# Side-chain changes in a minibinder against a DUF4286 family protein

The starting design is an 82-residue minibinder that lays two helices against the strands and neighbouring loops of its target, a DUF4286 family protein from a Flavobacteriales bacterium.

Target sequence: MIVYSITSALDSSIEQKWVEFMVAGHIALIMETGCFIDYRFVRIIPGQGVDVSYNLQLRCEGHPQLSEFRSKYEKELEQILNRNFEGKYASFQSVLEQVEEGVRK

Starting binder sequence: NSELAKLKTPEARQAYLRRRVAGKPRQIRRLRRLMQRLLAGGLASALDVPFYRDAKAQVPIVKEEYYENARLLEEVRRELGQ

The binder's first helix runs past target Asp11, Asp51 and Ala90, its second reaches Ser94, and both meet target Phe92. The binder's N-terminal loop rests against a target helix at Gln79 and Arg83.

Every structure and every effect on binding described here comes from computation rather than experiment. Each variant is built on, and compared with, the template, meaning the best design so far.

## 1. Arginine 26 to glutamate and alanine 55 to leucine

Binder Arg26, in the first helix, hydrogen-bonds to the backbone of target Gly87, while Ala55, in the second, touches target Phe92. The pair is predicted to impair binding and is dropped. No reliable pose emerges, so a lost hydrogen bond and crowding by leucine both remain possible causes.

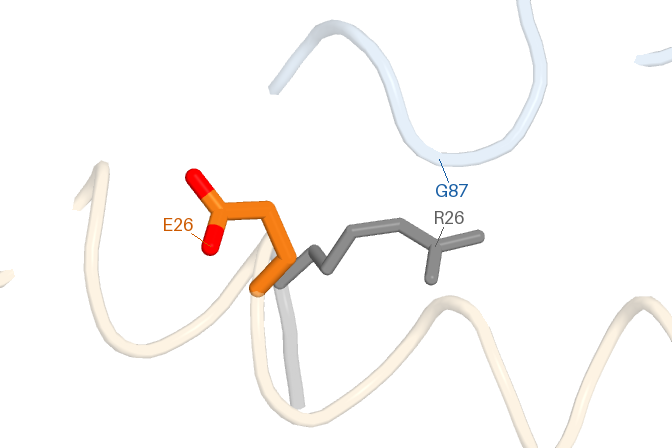
Arginine 26 (gray) to glutamate (orange), overlaid on the template's pose, with target Gly87 in blue. Only one of the repeated predictions is pictured each time, with dashes for its possible hydrogen bonds; the text goes by what most predictions agree on, which may be fewer bonds.

## 2. Lysine 24 to arginine and leucine 34 to serine

In the binder's first helix, Lys24 grazes target Glu86 and Leu34 leans on target Phe92. Computed binding goes down sharply, and the template stays. The pose is uncertain, but serine may leave the aromatic ring poorly covered.

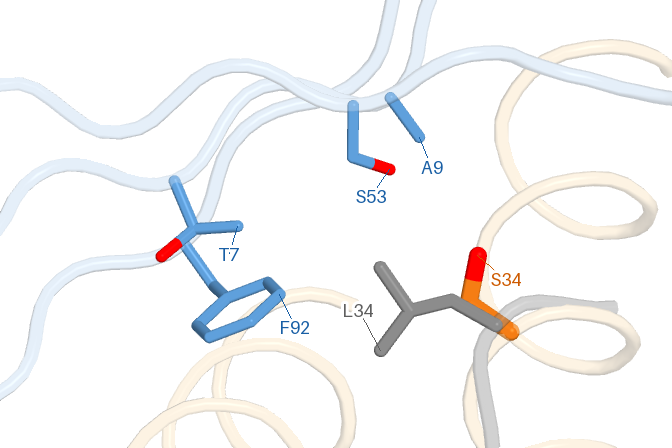
Leucine 34 to serine, overlaid on the template's pose, with target Thr7, Ala9, Ser53 and Phe92.

## 3. Lysine 24 to tyrosine and arginine 33 to lysine

Binder Lys24 only brushes target Glu86, whereas Arg33, on the same helix, forms a salt bridge with target Asp51. The variant underperforms in silico and is set aside. Without a dependable pose, lysine's shorter reach is only one candidate explanation, and the tyrosine could equally be responsible.

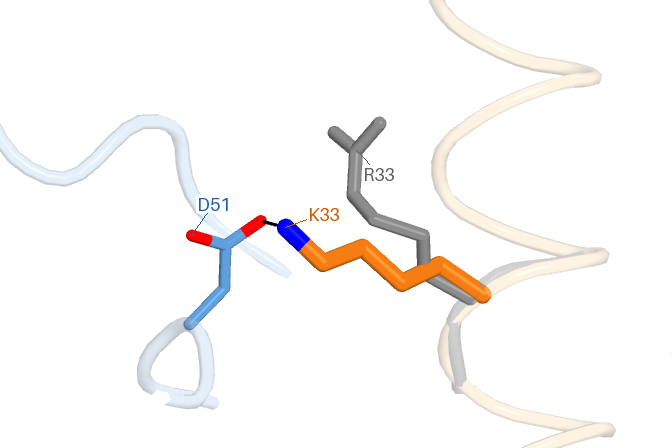
Arginine 33 to lysine, with target Asp51.

## 4. Asparagine 1 to tyrosine

At the binder's N-terminus, Asn1 makes only glancing contact with target Gln79. Tyrosine is predicted to impair binding, so asparagine stays. The variant cannot be placed reliably, and so marginal a contact does not explain the loss.

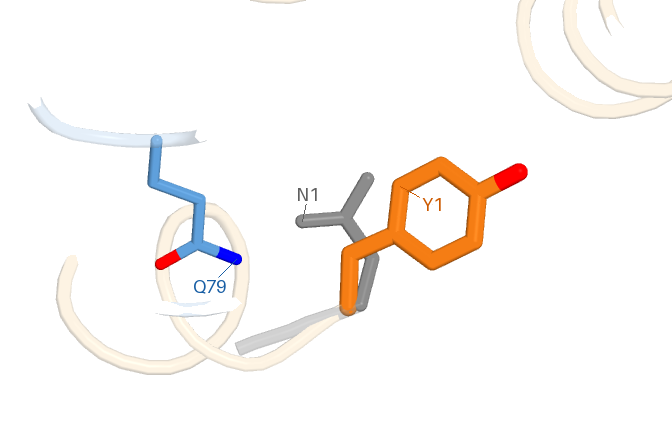
Asparagine 1 to tyrosine, with target Gln79.

## 5. Arginine 37 to asparagine

Arg37, in the binder's first helix, lies against Val50 in a target loop. This variant outperforms the starting design in silico and becomes the template.

Asn37 keeps that contact, and binder Arg33 now nestles against its salt-bridge partner, target Asp51, although the second helix loses some packing against target Gln93, Ser94 and Leu96. A compact polar side chain may fit beside the loop more easily than a long one.

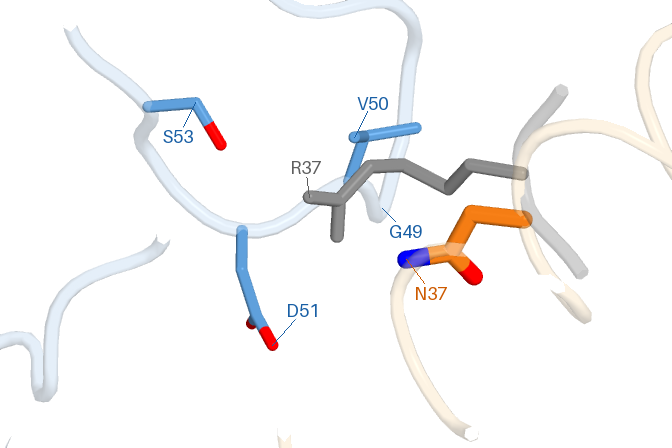
Arginine 37 to asparagine, with target Gly49, Val50, Asp51 and Ser53.

## 6. Arginine 33 to asparagine and aspartate 54 to glutamine

Binder Arg33 pairs with target Asp51. Asp54, in the second helix, touches target Phe92 and hydrogen-bonds to target Ser94. Computed binding falls steeply, and neither change is kept. No trustworthy pose results, though asparagine cannot form the salt bridge and glutamine may disturb the hydrogen bond.

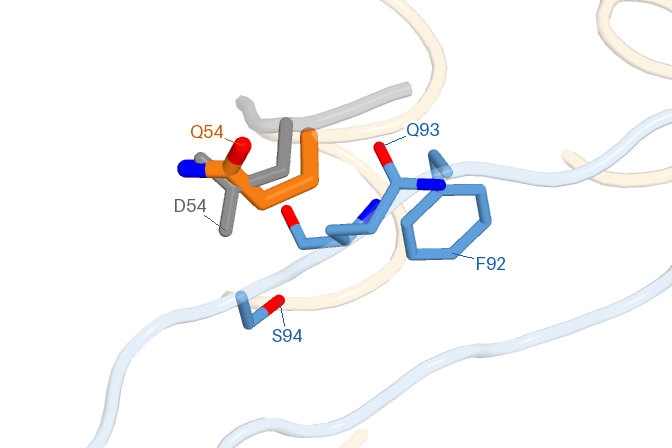
Aspartate 54 to glutamine, with target Phe92, Gln93 and Ser94.

## 7. Phenylalanine 51 to aspartate

Phe51, in the binder's second helix, presses against target Phe92. Aspartate is predicted to impair binding severely and is discarded. The pose is unresolved, but burying a charge against an aromatic ring is probably costly.

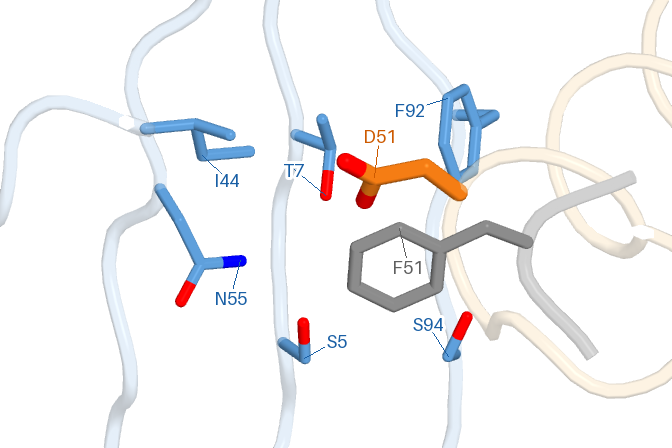
Phenylalanine 51 to aspartate, overlaid on the template's pose, with target Thr7, Ile44, Phe92 and Ser94.

## 8. Phenylalanine 51 to methionine

The same binder ring beside target Phe92 now gives way to a flexible, nonpolar chain. The variant underperforms in silico, so Phe51 remains. Met51 touches target Thr7 as well as Phe92, which suggests that an aromatic ring's shape and rigidity matter more here than an added contact.

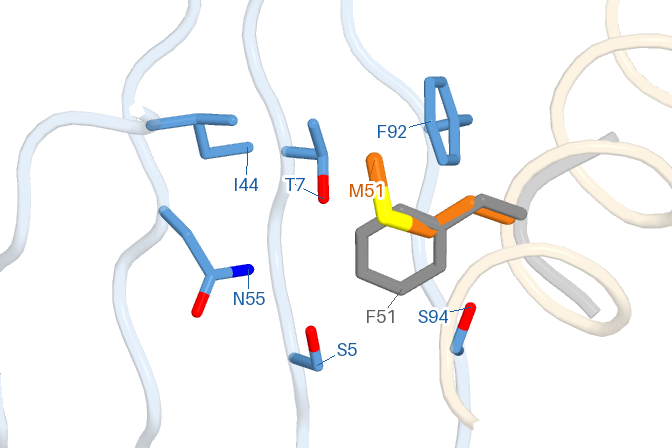
Phenylalanine 51 to methionine, with target Thr7, Ile44, Phe92 and Ser94.

## 9. Asparagine 37 to valine

Binder Asn37 sits against target Val50. With valine, computed binding goes far down, and the template keeps asparagine. There is no reliable pose to inspect, but valine's branching suits helices poorly, and its side chain cannot hydrogen-bond to the target loop.

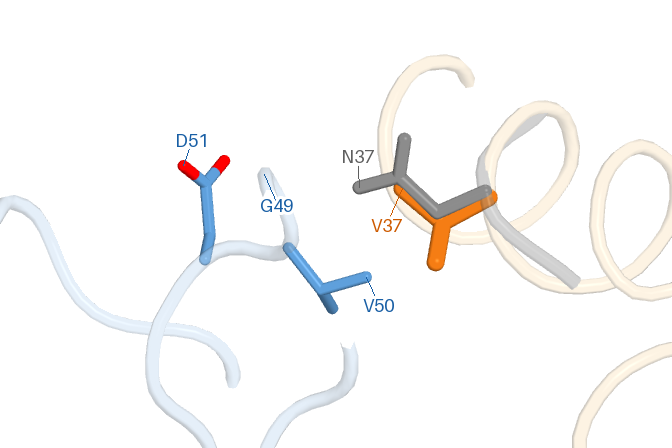
Asparagine 37 to valine, overlaid on the template's pose, with target Gly49, Val50 and Asp51.

## 10. Arginine 33 to glutamate

This change reverses the charge of binder Arg33, the partner of target Asp51. It is predicted to impair binding greatly and is not kept. Glu33 finds no lasting contact, while binder Asn37 trades target Val50 for a hydrogen bond to Asp51. The likely cause is repulsion replacing a salt bridge.

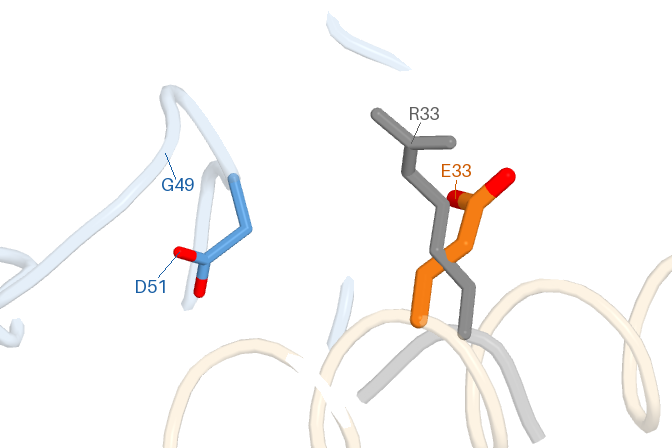
Arginine 33 to glutamate, with target Gly49 and Asp51.

## 11. Arginine 30 to glutamate

Arg30, in the binder's first helix, forms a salt bridge with target Asp11 and lies along target Lys88, Tyr89 and Ala90. The variant underperforms badly in silico, leaving the template unchanged. Its pose is uncertain, but a carboxylate plausibly repels Asp11 and suits the nearby nonpolar surface poorly.

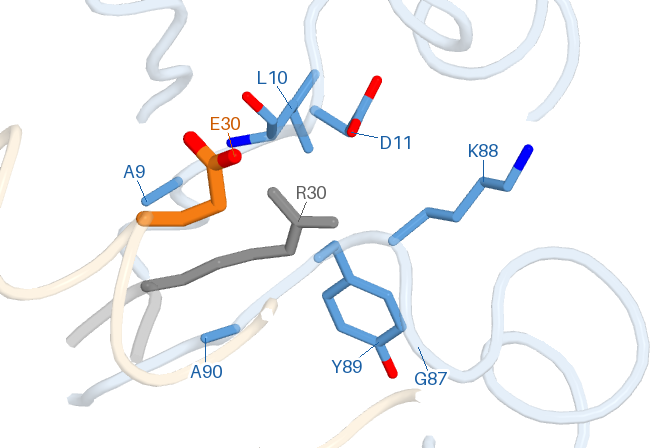
Arginine 30 to glutamate, with target Asp11, Lys88, Tyr89 and Ala90.

## 12. Glutamate 3 to glutamine and glutamine 58 to asparagine

Glu3, in the binder's N-terminal loop, touches target Gln79 and forms a salt bridge with target Arg83. Gln58, in the second helix, meets target Phe92. Computed binding drops heavily, and both changes are rejected. With no convincing pose, the lost charge, the shorter reach or both could be responsible.

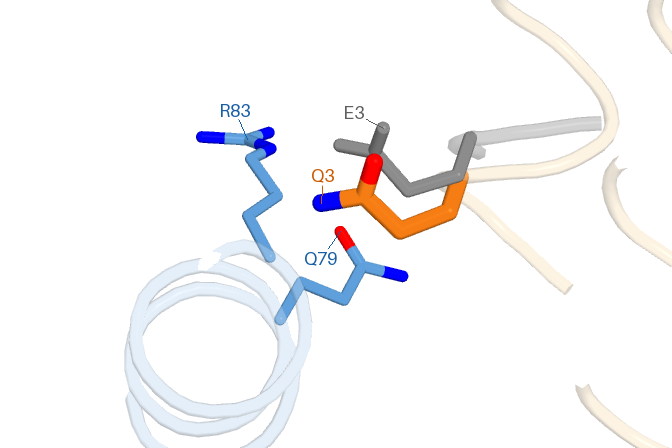
Glutamate 3 to glutamine, overlaid on the template's pose, with target Gln79 and Arg83.

## 13. Arginine 26 to asparagine and leucine 34 to phenylalanine

Binder Arg26 hydrogen-bonds to the backbone of target Gly87, and binder Leu34 rests on target Phe92. Together the changes are predicted to improve binding greatly, and both enter the template.

Asn26 still touches Gly87, without the hydrogen bond, and Phe34 spans target Thr7 and Phe92. Binder Arg30 and Asn37 lose their packing against target Ala90 and Val50, respectively. The larger ring may cover the strands more fully, though the gain cannot be assigned to either change alone.

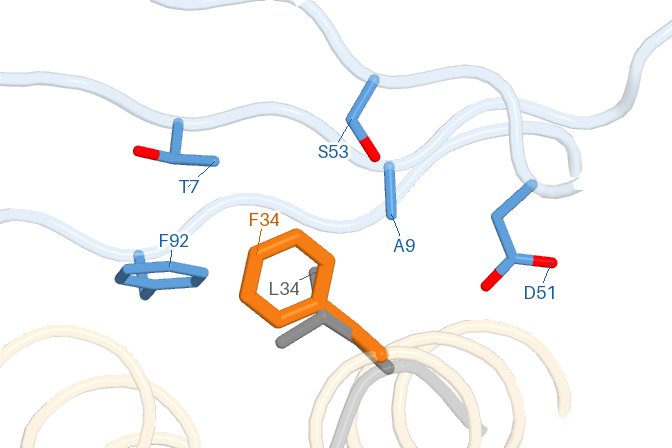
Leucine 34 to phenylalanine, with target Thr7, Ala9, Ser53 and Phe92.

## 14. Alanine 55 to glycine

Binder Ala55 offers a methyl group to target Phe92. Removing it sends computed binding steeply down, so alanine stays. No dependable pose is found, but glycine probably both leaves a gap and loosens the helix.

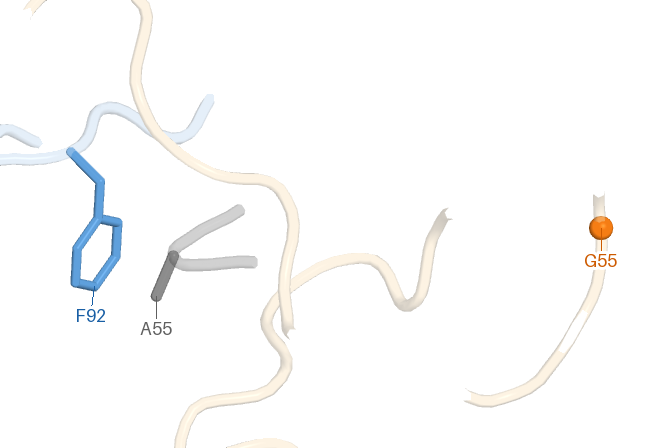
Alanine 55 to glycine, overlaid on the template's pose, with target Phe92.

## 15. Phenylalanine 34 to serine

Binder Phe34 covers target Thr7 and Phe92. Serine underperforms by a wide margin in silico and is dropped. It only skims target Ala9 and Phe92, and binder Asp54 and Gln58 also lose contact with Phe92. A large nonpolar residue here therefore seems to help seat both helices.

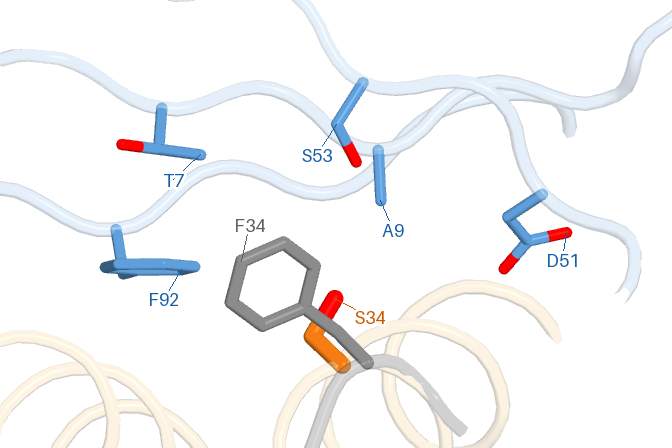
Phenylalanine 34 to serine, with target Thr7, Ala9, Ser53 and Phe92.

## 16. Leucine 31 to asparagine and asparagine 37 to tyrosine

In the binder's first helix, Leu31 touches target Ala90, and Asn37 now hydrogen-bonds to target Asp51. The pair is predicted to impair binding strongly and is not carried forward. The pose is unclear, but asparagine may spoil a nonpolar contact, or tyrosine may crowd the target loop.

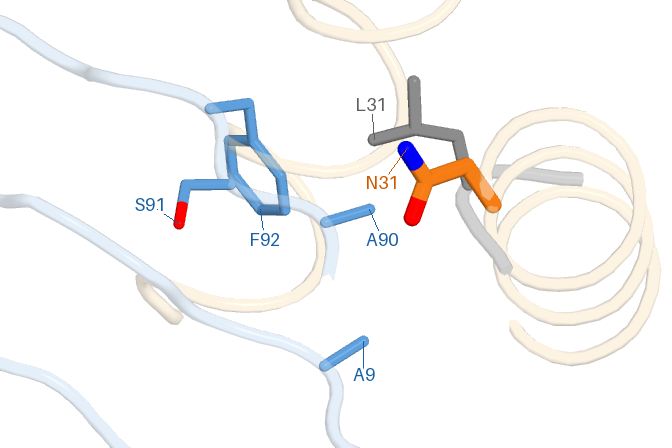
Leucine 31 to asparagine, overlaid on the template's pose, with target Ala9, Ala90, Ser91 and Phe92.

## 17. Arginine 30 to leucine

Binder Arg30 forms a salt bridge with target Asp11, hydrogen-bonds to the backbone of target Gly87, and lies along target Lys88 and Tyr89. Computed binding goes up, and leucine joins the template.

Leu30 settles against target Ala9, Leu10 and Tyr89. Target Asp11 gains a hydrogen bond from binder Asn26 and a salt bridge from binder Arg29. Binder Phe34 also reaches target Ile44, while binder Arg19 leaves target Glu86. Leucine probably suits this nonpolar patch, with its neighbours taking over arginine's polar role.

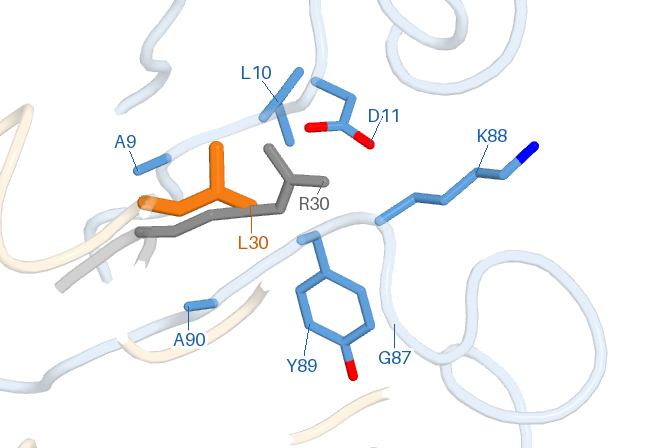
Arginine 30 to leucine, with target Ala9, Leu10, Asp11 and Tyr89.

## What this target wants from a binder

The best design is variant 17, which carries Asn26, Leu30, Phe34 and Asn37 and far outperforms the starting design in silico. Its interface is modelled with confidence.

Final binder sequence: NSELAKLKTPEARQAYLRRRVAGKPNQIRLLRRFMQNLLAGGLASALDVPFYRDAKAQVPIVKEEYYENARLLEEVRRELGQ

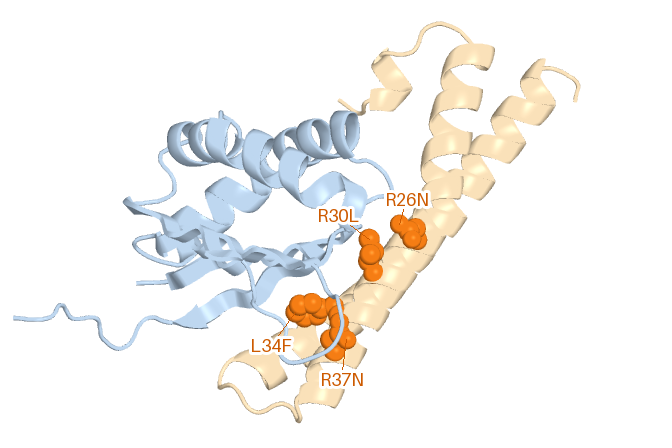
The whole final complex, with the target pale blue, the binder pale orange and side chains that differ from the start as orange spheres.

The predictions favor nonpolar cover for the target's strands, centred on Phe92. On the binder, that means phenylalanine at 34 and 51, alanine at 55, and leucine at 30 against target Ala9, Leu10 and Tyr89. Around this core they favor polar partners for the target's acidic loops: Arg33 and a compact Asn37 near target Asp51, with Asn26 and Arg29 modelled beside target Asp11. The case for Arg33 rests on earlier templates, as its salt bridge is not among the final contacts. Binder Glu3, Leu31, Asp54 and Gln58 also line the interface and seem worth keeping, although each is changed only alongside another residue.

The predictions disfavor acidic side chains at binder positions 30, 33 and 51, as well as serine at 34, valine at 37, glycine at 55 and, less strongly, methionine at 51.